The target is a bacterial rhodanese domain-containing protein: MQIKQITPPEAKAALDADPSAVYLDVRTEMEFAMGHPTGAINVPIASPDSATGGMRLNPDFLAVAQKVLPKDRPIFCGCQVGQRSQMAAQVLVQAGYTNVANVQGGFGGARDTTGWKAAGLPVSSEAGDDVSYAGLRKKAGL

The starting design is a 71-residue minibinder: QNFDPKLFSGMKEESEFMEIYKILKNTKDYLEKKKKEEGSLSEKEEALLSITLFFMKSLAYAYKEFLRRFQ

This is the structural model for those sequences.
Amino acid sequence: MQIKQITPPEAKAALDADPSAVYLDVRTEMEFAMGHPTGAINVPIASPDSATGGMRLNPDFLAVAQKVLPKDRPIFCGCQVGQRSQMAAQVLVQAGYTNVANVQGGFGGARDTTGWKAAGLPVSSEAGDDVSYAGLRKKAGL
Amino acid sequence: QNFDPKLFSGMKEESEFMEIYKILKNTKDYLEKKKKEEGSLSEKEEALLSITLFFMKSLAYAYKEFLRRFQ
């Protein structure tokens, strides 16, 4: 199954049209805290690994996502440029999610694709328990 | 099939491949080391290893196609 690709303006229009639709920001907690699409929730697909100084895939990604996202909900996965979120979308599709798209250009943009921020779409830095990974992880019992 | 030849077909820069590869390599190395030292992985960890290997094979395929187009 091919993962649907959607632009940030198209994702914004879809989010405005359907209150059940969700922007799933799969970037790190730090990236989310520094700015994200307004209304997005944060479940990182990868997180910092202090042992190597790099990142590893988040073993709790699916468990947290499944607790907070019903499988029939429209979900737009976004990262910084669109590639980490491609992996997140694949994980969700394999777990039975039927309405998943990857946001091309993500938050920050790619060479040939305008990101959410550069497109002038709404940005927030609010990170309360309803949207932050820490809060969502708590809801999942982790 | 245990890879998807189209999953990373949209990547256009070597740096994008390196970013994803580093994440996957670190994940694989951690889990394999844990399995060797502890004798087993949890069900969640086995699933994570499985998807990691699926992503790595898919990435390798896309990288070979990338090299053909730009070399």

The site on the target includes a helix carrying Q83, R84, Q86, M87, Q90 and V91, and nearby strand residues A46, M55, R56 and L57. The binder meets it with an N-terminal loop and two helices. All structures and binding outcomes here come from prediction, not measurement. Each step mutates the template, the best binder so far, and is compared with it.

Step 1. Binder loop residue F8 rests on target M87, while E16 in helix 1 grazes target Q83. Does the F8M/E16D variant hold on more tightly?

Result: Seemingly not; its predicted grip loosens, and the template stays. No reliable pose emerges. Losing the ring against M87 may matter, but the mutations cannot be separated.

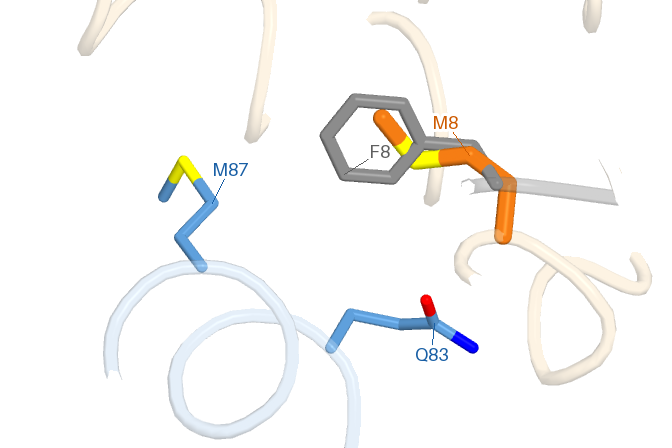
F8M by target Q83 and M87, overlaid on the template's pose, with the old side chain gray, the new one orange and target residues blue. Only one of the repeated predictions is pictured each time, with dashes for its possible hydrogen bonds; a bond that most other predictions lack is treated as absent in the text.

Step 2. Loop residue E13 forms a salt bridge with target R111, and I23 in helix 1 nestles against target A46, M55, R56, L57 and R84. What is E13Q/I23L likely to do to binding?

Result: Likely nothing, so the template is unchanged. Q13 only brushes R111, L23 keeps every partner except R84, and binder E19 and I20 also lose their contacts with R84. These interactions may be dispensable here.

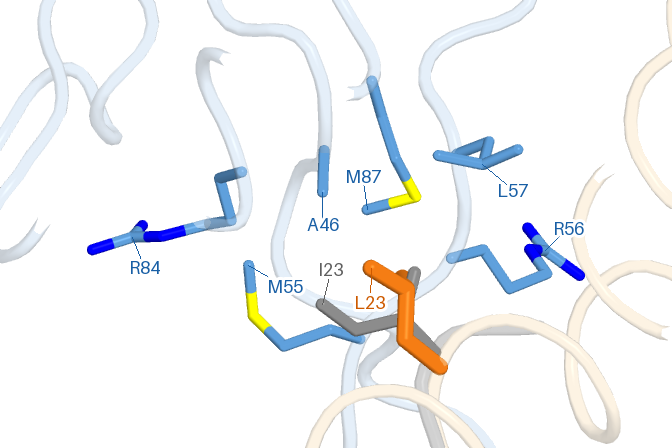
I23L among target A46, M55, R56, L57, R84 and M87.

Step 3. I51, in helix 2, lightly touches target V91 and Q94. Does I51R hurt binding?

Result: Yes, it is predicted to, and it is dropped. The variant has no convincing pose. A long, charged side chain may be hard to accommodate beside the nonpolar V91.

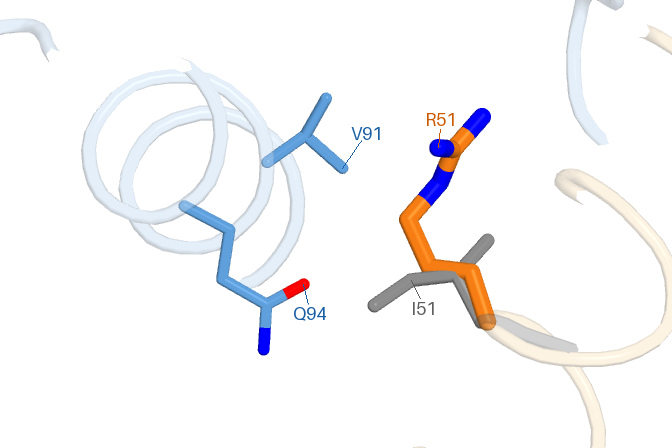
I51R near target V91 and Q94, overlaid on the template's pose.

Step 4. K22 in helix 1 skims target M55, and its neighbor I23 lies in the patch between target A46, L57 and R84. Does K22N/I23Y hold on more tightly?

Result: Seemingly yes, by a large predicted margin, and it becomes the template. N22 still just skims M55. Y23 touches A46, M55 and R84 but not R56 or L57, and binder E19 loses its salt bridge to R84. The contacts don't explain the gain, and neither mutation can take sole credit.

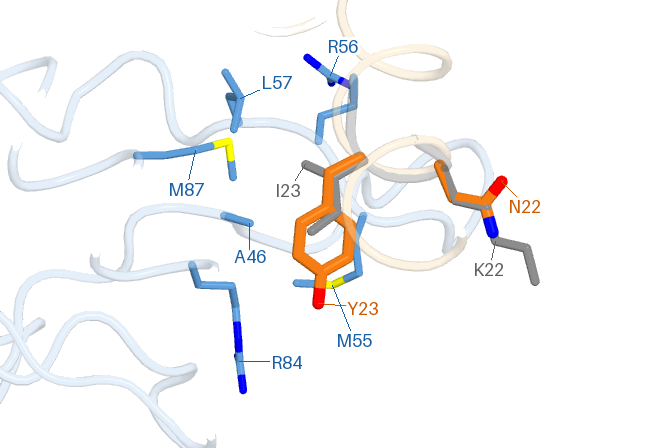
K22N/I23Y with target A46, M55, R56, L57, R84 and M87.

Step 5. Loop residue K6 grazes target Q2, and Y23 sits against target A46, M55 and R84. What is K6P/Y23F likely to do to binding?

Result: Likely diminish it sharply, so both are discarded. F23 adds contacts with R56, L57 and M87, but P6 has no steady partner. Binder D4 gains target Q2, while L7 loses target Q90 and I20 loses target Q83. Proline may distort the loop, or the tyrosine hydroxyl may be missed.

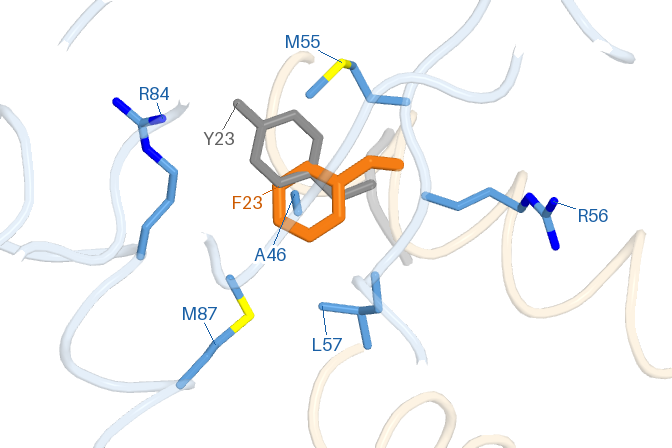
Y23F among target A46, M55, R56, L57, R84 and M87.

Step 6. E16 lies at the fringe of target V81 and Q83. K44, in helix 2, leans on target P59 and pairs with target D60. Does E16N/K44W hurt binding?

Result: Yes, badly in the prediction, and the template stands. No trustworthy pose is found. Tryptophan cannot replace lysine's salt bridge, a plausible cause, though E16 loses its charge too.

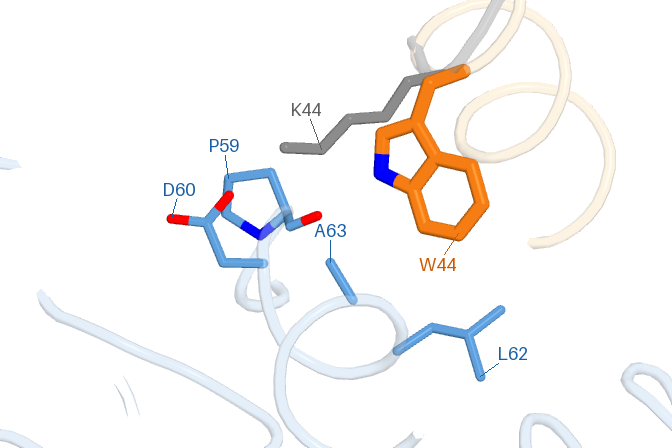
K44W near target P59, D60, L62 and A63, overlaid on the template's pose.

Step 7. Loop residue L7 makes a backbone hydrogen bond to target Q86 and packs against Q86 and Q90. Y23 contacts target A46, M55 and R84. Does L7Y/Y23F hold on more tightly?

Result: Seemingly not; its predicted grip is far looser, with no dependable pose, and it is set aside. Y23F has now featured in two large losses, but a bulky ring at position 7 could also be responsible.

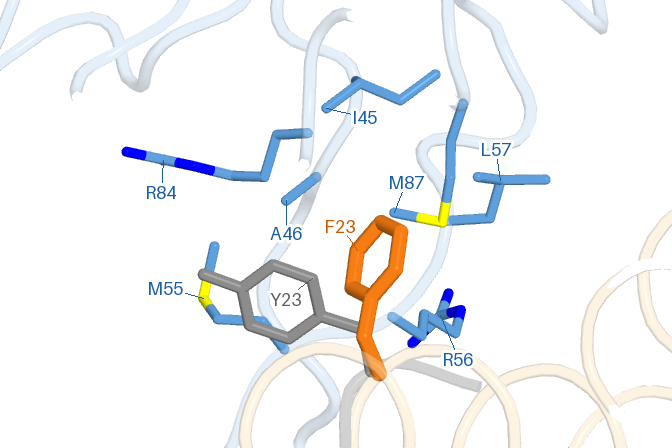
Y23F with target I45, A46, M55, R56, L57, R84 and M87.

Step 8. G10, in the loop, has no side chain and hardly meets target Q83. What is G10F likely to do to binding?

Result: Likely enhance it, and F10 joins the template. The ring lies against target G82, Q83, Q86 and Q104, while binder E16 now packs on Q83 and E19 hydrogen-bonds to it. This mutation comes alone, so the gain is its own. The ring probably covers surface that glycine left bare: even polar glutamines offer methylene groups and flat amides to pack against.

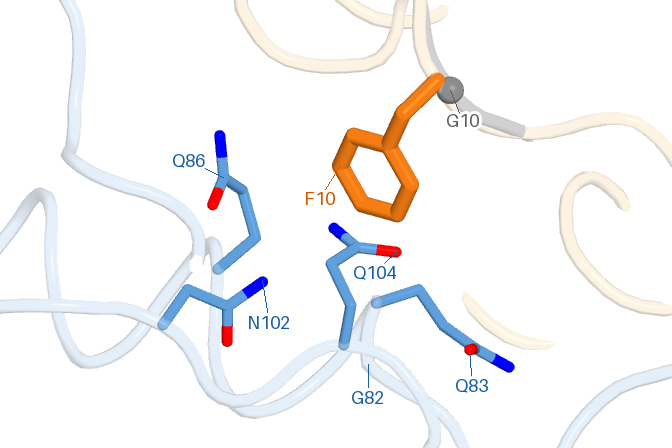
G10F beside target G82, Q83, Q86, N102 and Q104.

Step 9. E19 in helix 1 hydrogen-bonds to target Q83, and F55 in helix 2 spans target L57, M87, Q90 and V91. Does E19D/F55L hurt binding?

Result: Yes, the modelled loss is large, and neither is kept. The binder adopts another pose, in which neither new residue has a stable contact. Both side chains are smaller and may no longer reach far enough to hold the original arrangement.

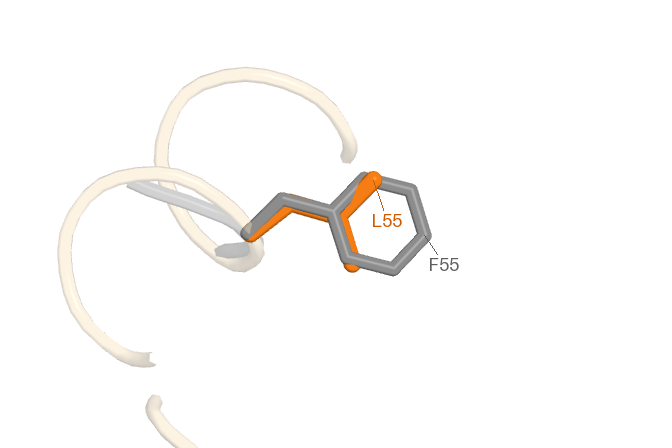
F55L, with the template overlaid on the variant's pose.

Step 10. E13 pairs with target R111. T27, in helix 1, packs against target L57 and hydrogen-bonds to its backbone. Does E13Y/T27L hold on more tightly?

Result: Seemingly not; predicted binding is much weaker, so the template remains. In a changed pose, Y13 meets target S50 and L27 has no lasting contact. Since E13Q was tolerated in step 2, suspicion leans toward T27L, which removes a hydroxyl suited to bonding with exposed backbone.

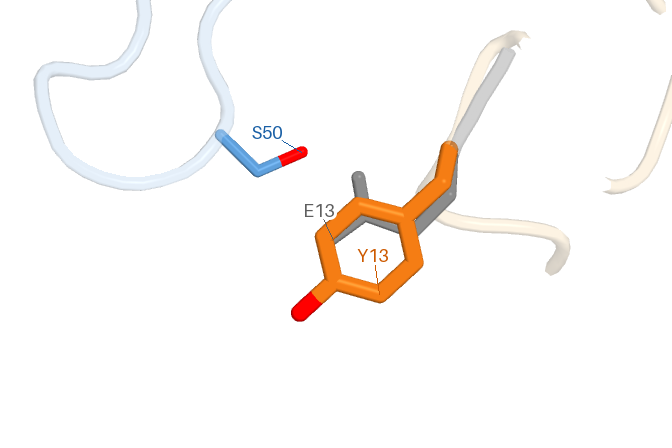
E13Y by target S50, with the template overlaid on the variant's pose.

Step 11. Y23 rests on target A46, M55 and R84, and F54 in helix 2 rests on target Q90. What is Y23I/F54Y likely to do to binding?

Result: Likely diminish it greatly, and the pair is rejected. Yet I23 regains R56 and L57, Y54 adds a hydrogen bond to Q90, and binder E19 recovers its salt bridge with R84. Binder F55 does lose target L57, but the contacts offer no clear account of so large a drop.

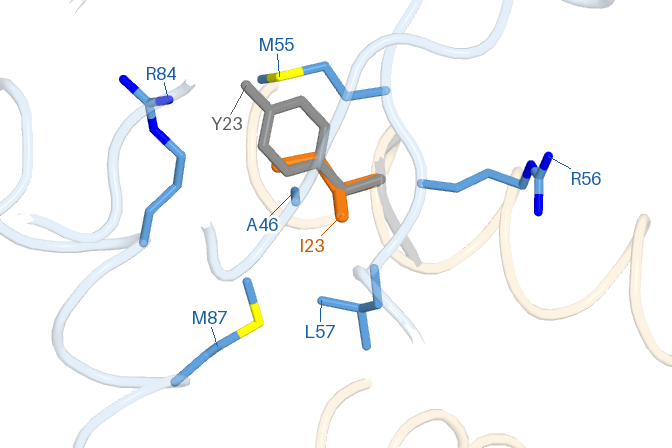
Y23I among target A46, M55, R56, L57, R84 and M87.

Step 12. In helix 1, I20 packs against target Q83, R84 and M87, and L24 against target L57. Does I20V/L24M hurt binding?

Result: Yes, it is predicted to hurt a great deal, and the template stays. M24 keeps L57 and adds M87, but V20 no longer reaches R84. Valine may underfill this spot, or the flexible methionine may pack less firmly than leucine.

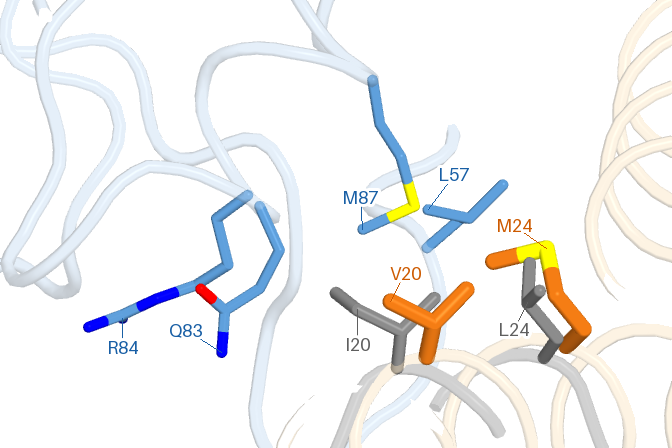
I20V/L24M against target L57, Q83, R84 and M87.

Step 13. L7 sits on target Q86 and Q90, and N26 in helix 1 hydrogen-bonds to the backbone of target M55. Does L7F/N26T hold on more tightly?

Result: Seemingly not; its computed grip weakens severely, and it goes no further. There is no credible pose. A ring at position 7 again accompanies a loss, though threonine may also be too short to make asparagine's bond.

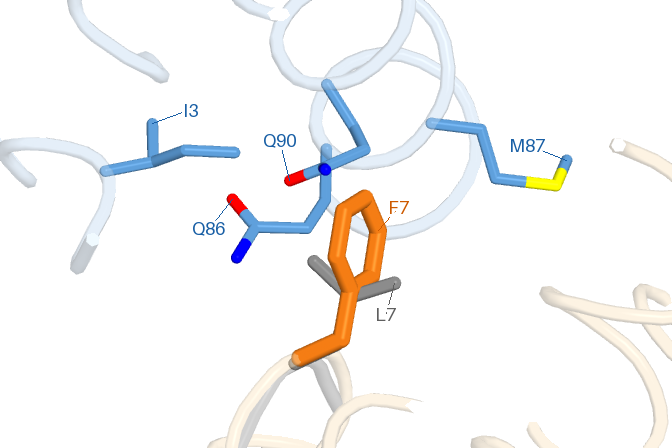
L7F near target I3, Q86, M87 and Q90, overlaid on the template's pose.

Step 14. E13 bridges to target R111, and F54 lies against target Q90. What is E13D/F54Y likely to do to binding?

Result: Likely diminish it substantially, so neither carries forward. The prediction settles on no clear pose. E13D preserves the charge and F54Y has now appeared in two large losses, hinting that the added hydroxyl is unwelcome.

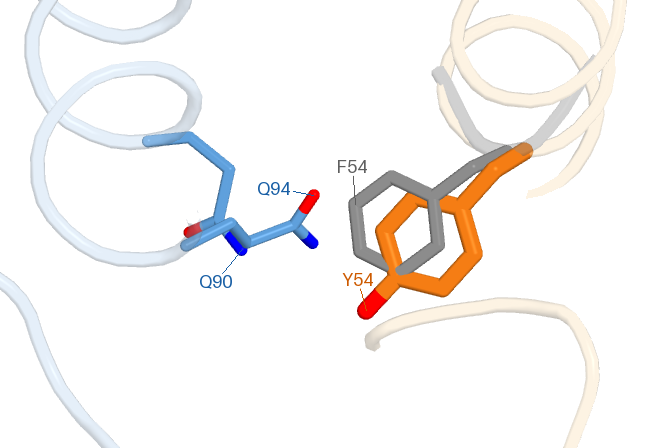
F54Y near target Q90 and Q94, overlaid on the template's pose.

Step 15. E19 hydrogen-bonds to target Q83, and N26 to the backbone of target M55. Does E19H/N26D hurt binding?

Result: Yes, heavily according to the model, and the template is retained. No pose is reliable. Aspartate lacks asparagine's hydrogen-bond donor, and histidine removes a negative charge near target R84; either could be costly.

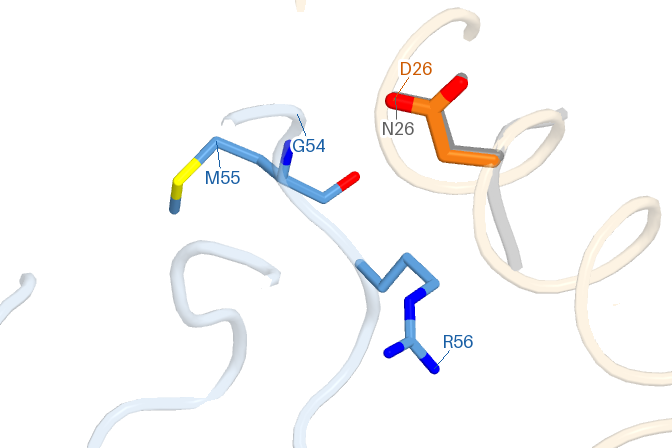
N26D near target G54, M55 and R56, overlaid on the template's pose.

Step 16. L7 contacts target Q86 and Q90, while F55 covers target L57, M87, Q90 and V91. Does L7M/F55R hold on more tightly?

Result: Seemingly not; its predicted grip stays similar, and the template is unchanged. The pose differs, however, and neither M7 nor R55 makes a consistent contact. The tie is therefore no evidence that arginine suits the nonpolar patch F55 occupies.

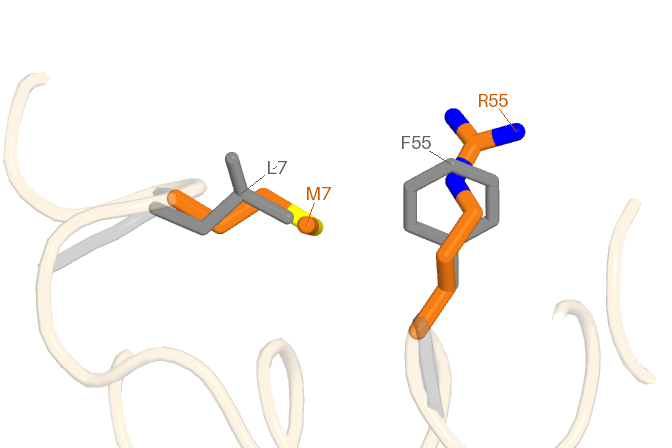
L7M/F55R, with the template overlaid on the variant's pose.

Step 17. Y23 touches target A46, M55 and R84, and I51 sits at the edge of target V91 and Q94. What is Y23I/I51T likely to do to binding?

Result: Likely enhance it, and this becomes the template. I23 picks up R56 and L57, while T51 only grazes V91. Binder E19 trades its hydrogen bond to Q83 for a salt bridge with R84, E16 bonds to Q83, and L24 gains M87, although F55 loses L57. Y23I also appeared in step 11's loss, which suggests that its partner matters: F54Y may have harmed there, or the smaller, more polar T51 may help here.

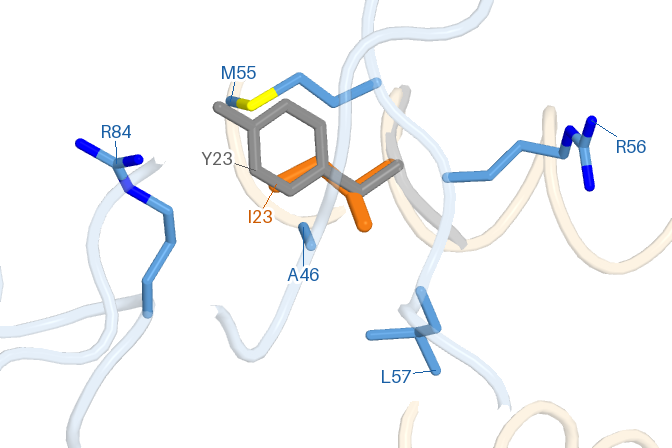
Y23I against target A46, M55, R56, L57 and R84.

That variant is the best overall, predicted to bind far better than the start. With position 23 back to isoleucine, it differs by G10F/K22N/I51T: QNFDPKLFSFMKEESEFMEIYNILKNTKDYLEKKKKEEGSLSEKEEALLSTTLFFMKSLAYAYKEFLRRFQ

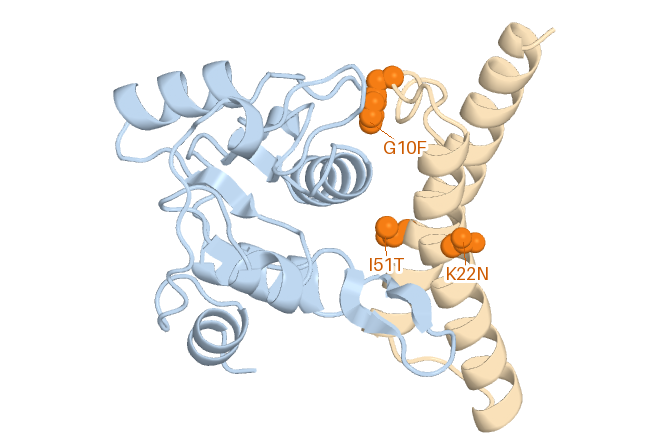
The final complex, with the target pale blue, the binder pale orange and side chains that differ from the start as orange spheres.

So what does this target want? The predictions favor a nonpolar core of binder I20, I23 and L24 over target A46, M55, L57, R84 and M87, flanked by L48 on L57 and P59, F54 on Q90, and F55 on M87, Q90 and V91. Position 23 can also take leucine or tyrosine in some combinations. In the loop, they favor L7 and F8 along target Q86, and phenylalanine at 10 against target G82, Q83, Q86 and Q104, the only gain traced to a single mutation.

Around that core, the favored design uses N26 and T27 to hydrogen-bond with the target backbone at M55 and L57, E16 to bond with Q83, and E19 and K44 to complement the charges of R84 and D60. It has small polar residues at 22 and 51.

The predictions argue against arginine at 51 and, less directly because these came in pairs, against rings at 7, phenylalanine at 23, tyrosine at 54, shorter side chains at 19 or 20, and replacing N26, T27 or K44. Extra contacts alone are a poor guide, since several variants gain them and are still predicted to bind less well.